# Reshaping a nanobody against RsfS

The surface this nanobody covers is a patch of strands, helices and loops, where aromatic and aliphatic side chains sit beside a few charged ones. It belongs to the ribosomal silencing factor RsfS from Membranihabitans.

Target sequence: MQAKLREKVEYQREELNNFIVDSLQDSKAKDIVKFDLRNLQTPPTDFFIICEADSVTHVKAIAEHVEKDLKVDFHLLPANTDGKNNATWIALDYFTTIVHVFLRETREFYNLEGLWRDAAITEYDNE

Starting nanobody: DVQLQASGGGSVQAGGSLRLSCVASQNVSSFLAMGWYRQVPGSQRERVALIIRRVKGYAGSVEGRFTISRDNAKNSIYLQMNNLKPEDSAVYYCRADSNPGYWGQGTQVTVSS

Structure prediction before any mutation:
Amino acid sequence: MQAKLREKVEYQREELNNFIVDSLQDSKAKDIVKFDLRNLQTPPTDFFIICEADSVTHVKAIAEHVEKDLKVDFHLLPANTDGKNNATWIALDYFTTIVHVFLRETREFYNLEGLWRDAAITEYDNE
Amino acid sequence: DVQLQASGGGSVQAGGSLRLSCVASQNVSSFLAMGWYRQVPGSQRERVALIIRRVKGYAGSVEGRFTISRDNAKNSIYLQMNNLKPEDSAVYYCRADSNPGYWGQGTQVTVSS
């Protein structure tokens, strides 16, 4: 019985994450990477999805596009959003997944890949 | 401009514990991320811990021994450091990780064998 619930939950997370990646690709986000955090010792969130853009205007546009797509097609609103004022780093919190949209220079500075080295990583093609 | 005040450093024998505190002059919930860094003279600052919303990350050398936490009501972040080792001796800095970032003044931690 627990195995059937876990399989359903994993399918729903995968479907959500795939939809987010498609939305990011449609909005021309670059260098999209998914971090699987489920094997780490203290994960309140299962995934990070990280991408970048070369201007703050584009960063903001990507975040707005993802929010719209998830609201319209997935009926999902973020629990929280951060960083929209400066738009050098915007985070969209969808509970099991946090989407990070970075200005390229800001992504390079924070280097989240270096901090969560043990996360399983999936890289996606740019469109 | 944001000011960060770090405190709680001191001298302790190996195996001991210390708790560092960092108080911000503005609401800490307004920062996307906050973290702790440390520096030994002659070296660059290294990231020790980062908290992004509710997700915590640690340098491998401190994982399992150190815990970062945020208290929005007190405008503070903390670093609980357990089972301290001589190699943990450094000046510890807190940072509000937004662009631009804001650094606190350092607090010295000295661990003797």
């Amino acid at each position: 019985m627990q195995a059937k619930l876990r399989e359903k939950v994993e399918y729903q997370r995968e479907e959500l994450n795939n939809f987010i990646v498609d939305s990011l690709q449609d909005s021309k986000a670059k260098d999209i990477v998914k971090f699987d955090l489920r094997n780490l010792q203290t994960p309140p969130t299962d995934f990070f999805i990280i991408c970048e853009a070369d201007s703050v205007t584009h960063v903001k546009a990507i975040a707005e596009h993802v929010e719209k797509d998830l609201k319209v097609d997935f009926h999902l609103l973020p629990a929280n959003t951060d960083g929209k004022n400066n738009a050098t780093w915007i985070a969209l919190d969808y509970f099991t997944t946090i989407v990070h949209v970075f200005l390229r220079e800001t992504r390079e500075f924070y280097n989240l890949e270096g901090l969560w080295r043990d996360a399983a990583i999936t890289e996606y093609d740019n469109e | 401009d944001v000011q960060l005040q770090a405190s709680g450093g001191g001298s302790v024998q190996a195996g001991g514990s210390l708790r560092l505190s960092c108080v911000a002059s503005q609401n800490v919930s307004s920062f996307l991320a906050m973290g702790w860094y440390r520096q030994v003279p002659g070296s660059q600052r290294e990231r020790v811990a980062l908290i992004i919303r509710r997700v915590k990350g640690y340098a491998g050398s401190v994982e399992g021994r150190f815990t970062i936490s945020r208290d929005n009501a007190k405008n503070s972040i903390y670093l609980q450091m357990n089972n301290l080792k001589p190699e943990d001796s450094a000046v510890y800095y807190c940072r509000a990780d937004s662009n631009p970032g804001y650094w606190g003044q350092g607090t010295q931690v000295t661990v003797s064998s």

Every structure and effect on binding here comes from computation, not experiment. Positions are numbered sequentially along each chain, without an antibody numbering scheme. Each round changes the binder and compares it with the parent, the best design so far.

## Round 1

Does G to K at position 57, in CDR2, compromise binding?

Prediction: Yes, it does. The parent's glycine just grazes target L115 and W116, and the lysine variant has no reliable pose. A long, charged side chain may not fit beside these hydrophobic residues.

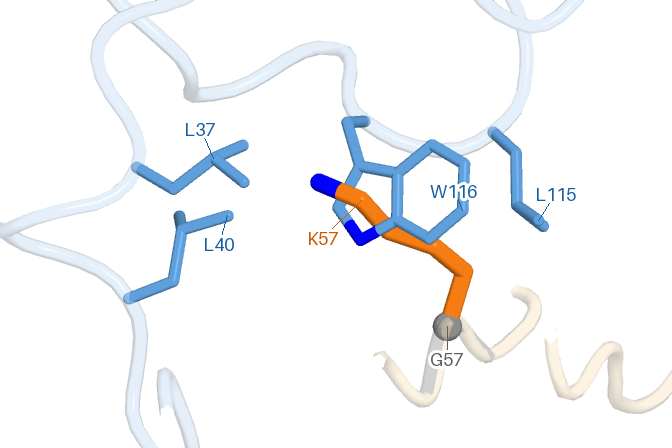
G to K at position 57 (old side chain gray, new orange), overlaid on the parent's pose near target L115 and W116 (blue). These views use one predicted model apiece and draw its polar contacts as dashes; the text follows the consensus of the predictions, so the two can differ.

## Round 2

How does G to Y at position 57 rate?

Prediction: Very harmful, most likely. Tyrosine could in principle suit target L115 and W116, yet no dependable pose emerges. Two unlike replacements suggest that the site needs glycine's small size or backbone freedom.

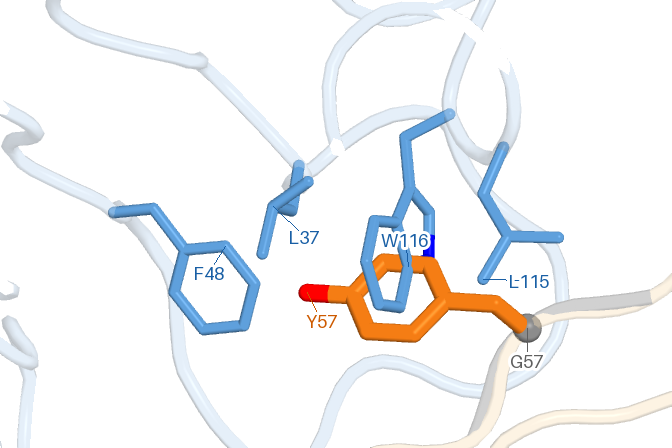
G to Y at position 57, overlaid on the parent's pose near target F48, L115 and W116.

## Round 3

True or false: with N to D at position 99, in CDR3, the binder falls behind the parent?

Prediction: False; it binds better. Asparagine only brushes target N86, T88 and Y110, whereas aspartate settles against N86, in a polar loop that may suit a carboxylate. Binder D97 and S98 lose backbone hydrogen bonds to target Y110, while D97 gains one through its side chain. D99 carries forward.

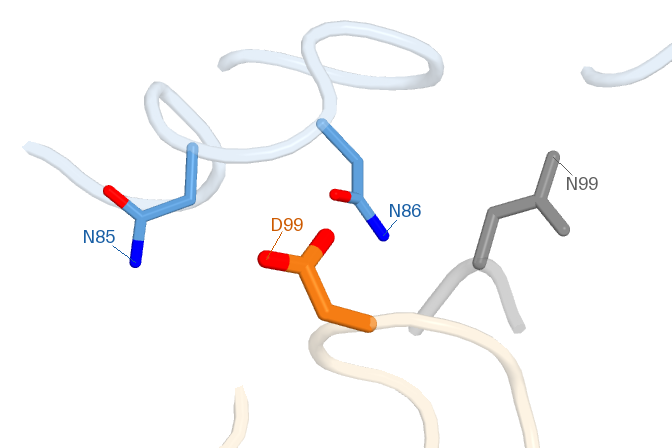
N to D at position 99 near target N85 and N86, with the old binder overlaid on the new pose.

## Round 4

Do R to G at position 53, Y to R at position 58 and D to N at position 99 compromise binding?

Prediction: Yes, severely. In the parent, R53 forms a salt bridge with target D82, Y58 skims target L115 and R117, and D99 meets target N86. The variant cannot be placed reliably. Undoing round 3 probably contributes, but the changes cannot be separated.

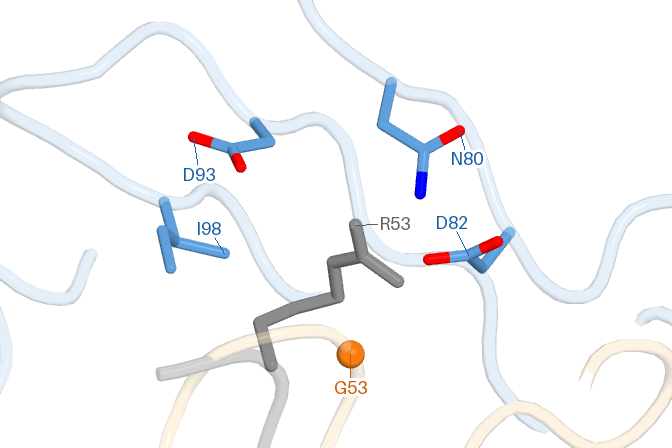
R to G at position 53, with target N80, D82 and D93.

## Round 5

How do R to K at position 54 and Y to G at position 58, both in CDR2, rate?

Prediction: Very harmful, most likely. The parent's R54 touches target P44, forms a salt bridge with D93, and hydrogen-bonds to T45 and the F95 backbone. Binder Y58 makes only light contact. With no credible pose for the variant, either change could be responsible.

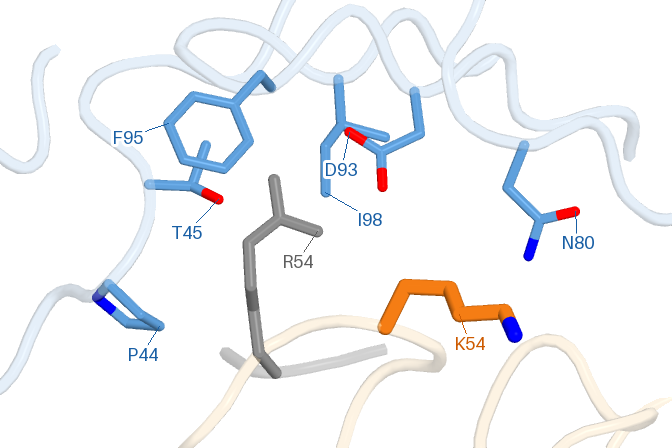
R to K at position 54, overlaid on the parent's pose near target P44, T45, D93 and F95.

## Round 6

True or false: with D to A at position 99, the binder falls behind the parent?

Prediction: True; it binds less well. Aspartate rests against target N86, while alanine leaves the pose uncertain. Since asparagine also trails aspartate, the carboxylate itself seems useful.

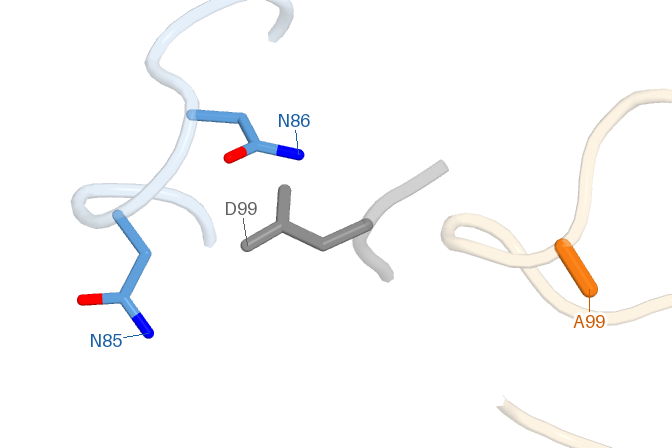
D to A at position 99, overlaid on the parent's pose near target N85 and N86.

## Round 7

Does I to Y at position 52, in CDR2, compromise binding?

Prediction: Yes, badly. Isoleucine nestles among target W89, L112 and W116, and tyrosine yields no trustworthy pose. This hydrophobic pocket probably lacks room for a large ring with a polar tip.

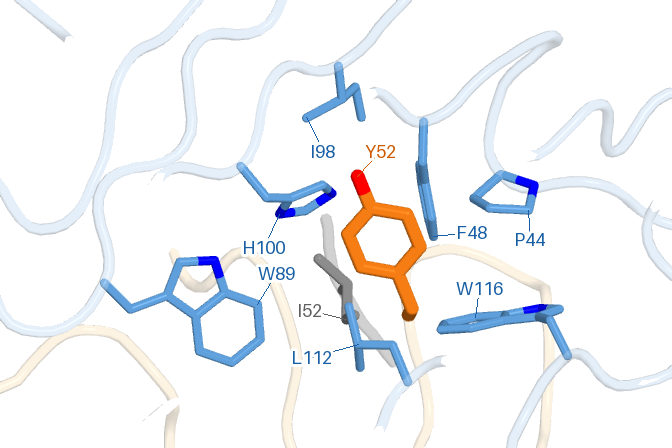
I to Y at position 52, with target F48, W89, L112 and W116.

## Round 8

How does R to L at position 54 rate?

Prediction: Neutral, most likely. Leucine gives up the hydrogen bonds and the salt bridge to target D93, keeping only a faint touch on target P44. Those polar links may gain little over contact with water. The parent keeps R54.

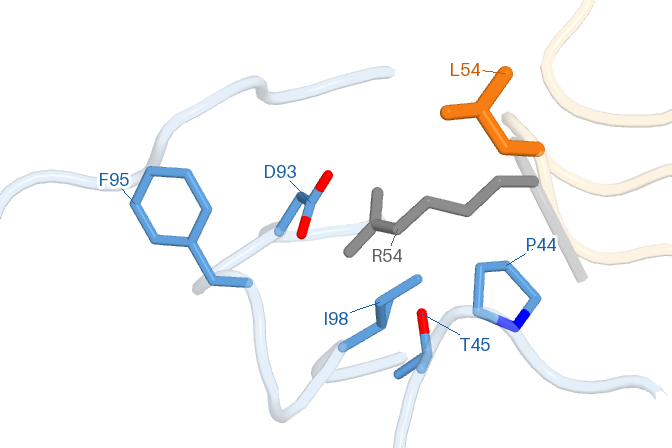
R to L at position 54, with target P44, T45 and D93.

## Round 9

True or false: with R to K at position 53 and D to Y at position 97, the binder falls behind the parent?

Prediction: True; it binds far less well. The parent's R53 pairs with target D82, while its D97 contacts target W89 and hydrogen-bonds to Y110. Lysine keeps the charge and tyrosine adds bulk, but the pair has no reliable pose, and neither can be blamed alone.

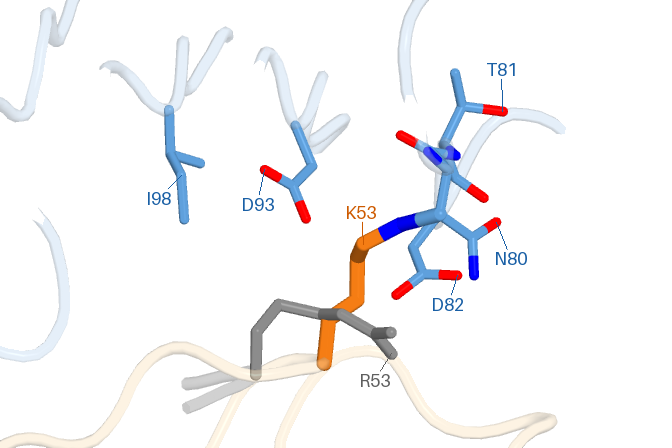
R to K at position 53, with target N80, D82 and D93.

## Round 10

Does I to V at position 52 compromise binding?

Prediction: No, it roughly matches the parent. Valine keeps target W89 and trades L112 and W116 for F48. The pocket seems to tolerate a smaller branched side chain, though I52 stays.

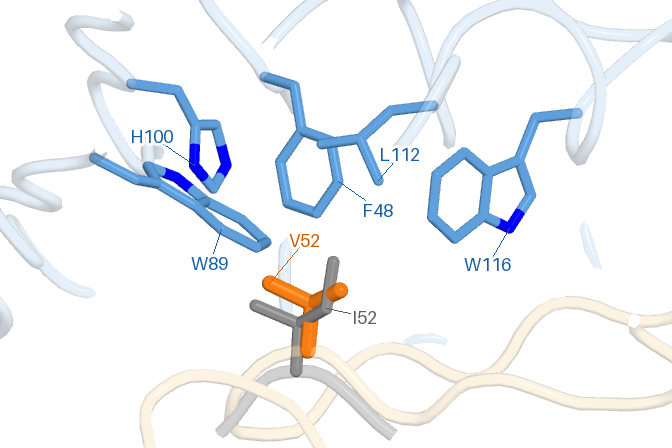
I to V at position 52, with target F48, W89, L112 and W116.

## Round 11

How does R to H at position 95, in CDR3, rate?

Prediction: Beneficial, most likely. Histidine keeps arginine's contact with target F109 but drops its hydrogen bond to Y110, and binder D97 loses its own hold on Y110. The contacts do not explain the gain. H95 carries forward.

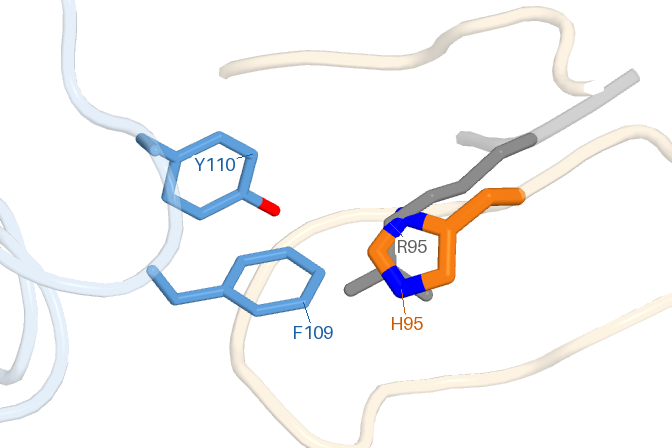
R to H at position 95, with target F109 and Y110.

## Round 12

True or false: with I to L at position 52, H to F at position 95 and D to R at position 97, the binder falls behind the parent?

Prediction: True; it binds much less well. The parent's I52 sits among target W89, H100, L112 and W116, its H95 meets target F109, and its D97 grazes target Y110. Altered branching, a nonpolar ring and a reversed charge arrive together, and no dependable pose reveals which matters.

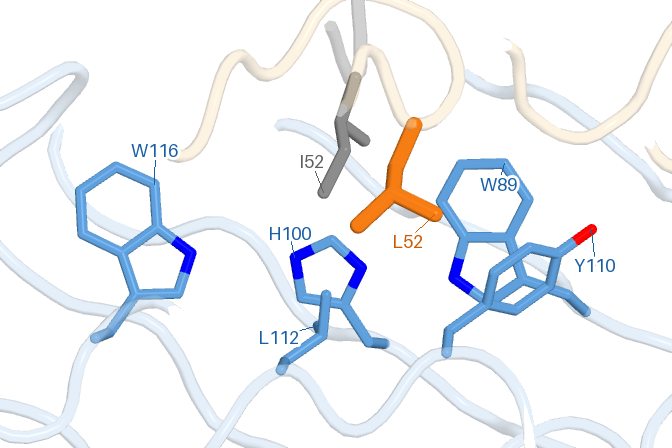
I to L at position 52, with target W89, H100, L112 and W116.

## Round 13

Do Y to L at position 58 and D to F at position 97 compromise binding?

Prediction: No, they improve it. Position 58 stays peripheral, but where aspartate hardly reached target Y110, phenylalanine lies against both W89 and Y110. Binder H95 now contacts and hydrogen-bonds to Y110, and framework Y37 meets target F109. Aromatic packing is a plausible cause, though not isolated. Both changes carry forward.

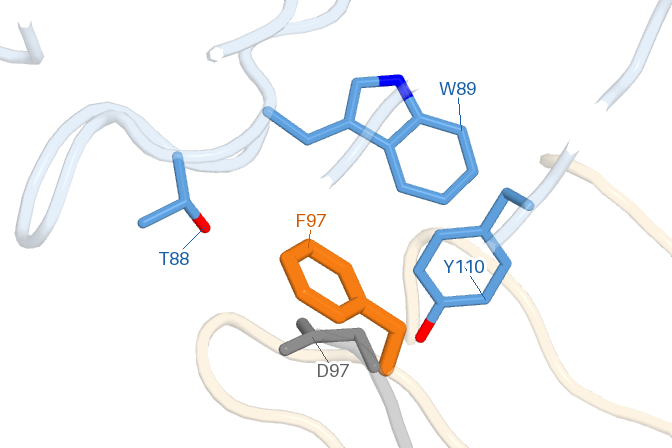
D to F at position 97, with target T88, W89 and Y110.

## Round 14

How does K to P at position 56, in CDR2, rate?

Prediction: Beneficial, most likely. Both residues hydrogen-bond through their backbone to target W116, so the contacts offer no explanation. Proline may stiffen the loop in a useful shape. P56 carries forward.

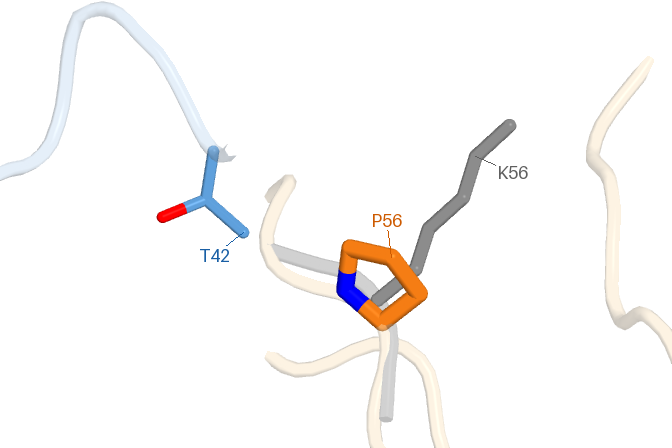
K to P at position 56, with target T42.

## Round 15

True or false: with P to Y at position 56 and G to S at position 57, the binder falls behind the parent?

Prediction: True; it binds far less well. Serine touches target L115 and W116 more than glycine does, but position 56 loses its backbone hydrogen bond to W116. Binder Y37, R54 and D99 also lose links to target F109, T45 and N86, respectively. Replacing proline and glycine together may distort the loop.

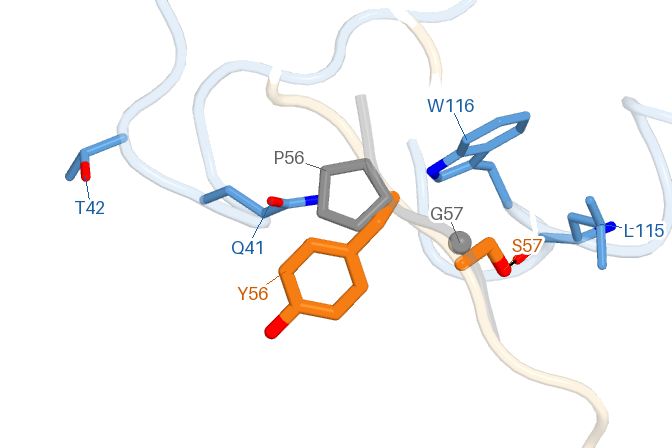
P to Y at position 56 and G to S at position 57, with target T42, L115 and W116.

## Round 16

Do L to F at position 50, H to Q at position 95 and F to P at position 97 compromise binding?

Prediction: Yes, heavily. Position 50, in CDR2, extends its reach from target L115 to W89 and Y110. Glutamine keeps the hydrogen bond to Y110 without histidine's packing, and proline still meets W89 and Y110. Despite some gains elsewhere, binder L32 loses target W89, and binder R53 loses target D82 and I98. The bulkier F50 may shift the interface, but no change is isolated.

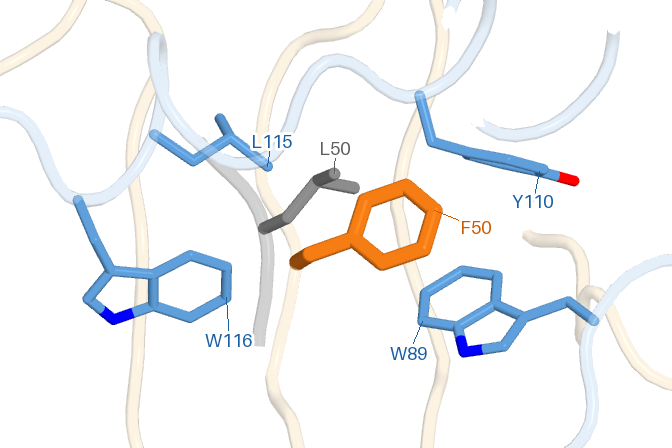
L to F at position 50, with target W89, Y110 and L115.

## Round 17

How does L to G at position 32, in CDR1, rate?

Prediction: Very harmful, most likely. Leucine covers target D82, W89 and A91, and without it there is no reliable pose. Glycine probably leaves that strand surface bare and may loosen the loop.

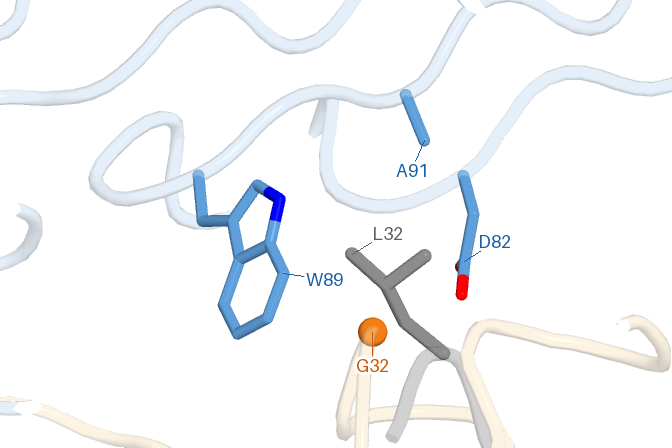
L to G at position 32, with target D82, W89 and A91.

## Round 18

True or false: with R to V at position 53, L to Y at position 58 and P to G at position 100, the binder falls behind the parent?

Prediction: False; it binds better. Valine keeps the contact with target I98 without arginine's salt bridge to D82, so that bridge appears dispensable. Position 58 goes from glancing contact to a backbone hydrogen bond with target R117, while position 100 loses its faint touch on target N86.

Binder L50 and I52 add contacts with target Y110 and L115, respectively, and binder E63 no longer sits near the like charge of target D118. Some hydrogen bonds shift or disappear. All three changes carry forward and share the credit.

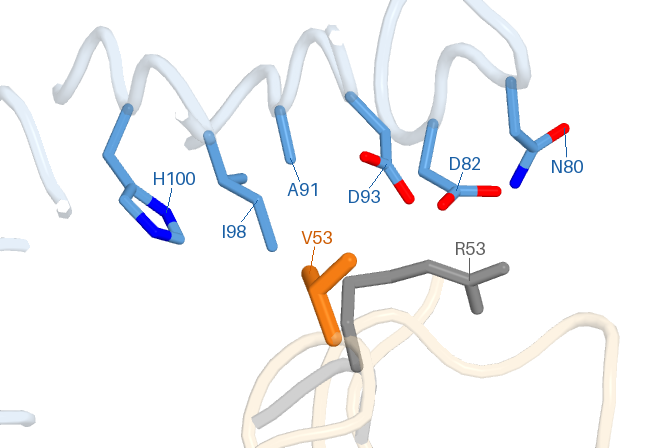
R to V at position 53, with target D82, A91 and I98.

## Round 19

Do L to F at position 32, L to P at position 50 and G to T at position 57 compromise binding?

Prediction: Yes, greatly. F32 keeps leucine's partners and T57 leans on target L115, but P50 loses target Y110 and L115. Binder I52 slips off target F48 and W89, and framework R47 loses its hydrogen bond to target N111. Proline may disrupt the binder's strand, though the other changes could contribute.

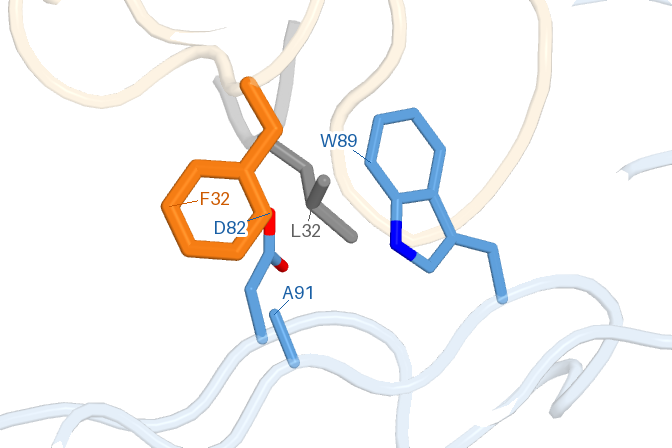
L to F at position 32, with target D82, W89 and A91.

## The overall best design

The round 18 design comes out on top, with a confidently modelled interface and far better predicted binding than the start. It carries V53, P56, H95, F97, D99 and G100, with position 58 back to its original tyrosine.

Final sequence: DVQLQASGGGSVQAGGSLRLSCVASQNVSSFLAMGWYRQVPGSQRERVALIIVRVPGYAGSVEGRFTISRDNAKNSIYLQMNNLKPEDSAVYYCHAFSDGGYWGQGTQVTVSS

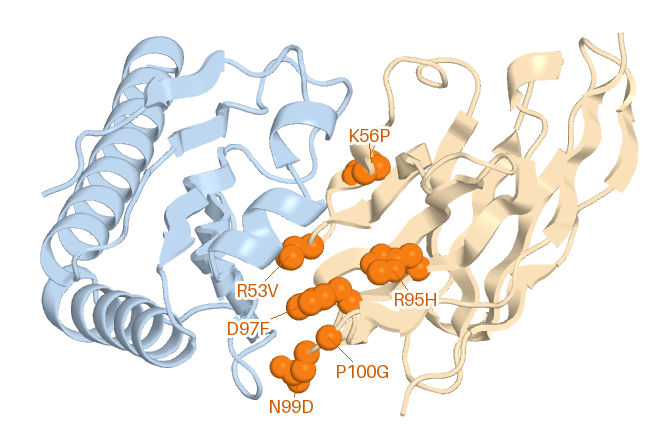
The final complex, with the target pale blue, the binder pale orange and side chains that differ from the start as orange spheres.

## What RsfS wants from a binder

The predictions favor hydrophobic cover for target F48, W89, L112, L115 and W116. Binder L32, L50, I52 and V55 supply it, with valine also acceptable at position 52. Around target W89, F109 and Y110, they favor rings: binder H95 and F97, supported by framework Y37 and W103.

At the polar edges, they favor aspartate at binder position 99, which in the final model hydrogen-bonds to target N85 and N86. Framework R47 reaches the target backbone at Y110 and N111, and E63 pairs with target R117. The salt bridges from binder positions 53 and 54 look optional. In that same loop, P56 followed by G57 is preferred.

The predictions argue against tyrosine at binder position 52, glycine at 32, alanine at 99 and replacing G57. Replacing L50 also looks risky, although it is only tried alongside other changes.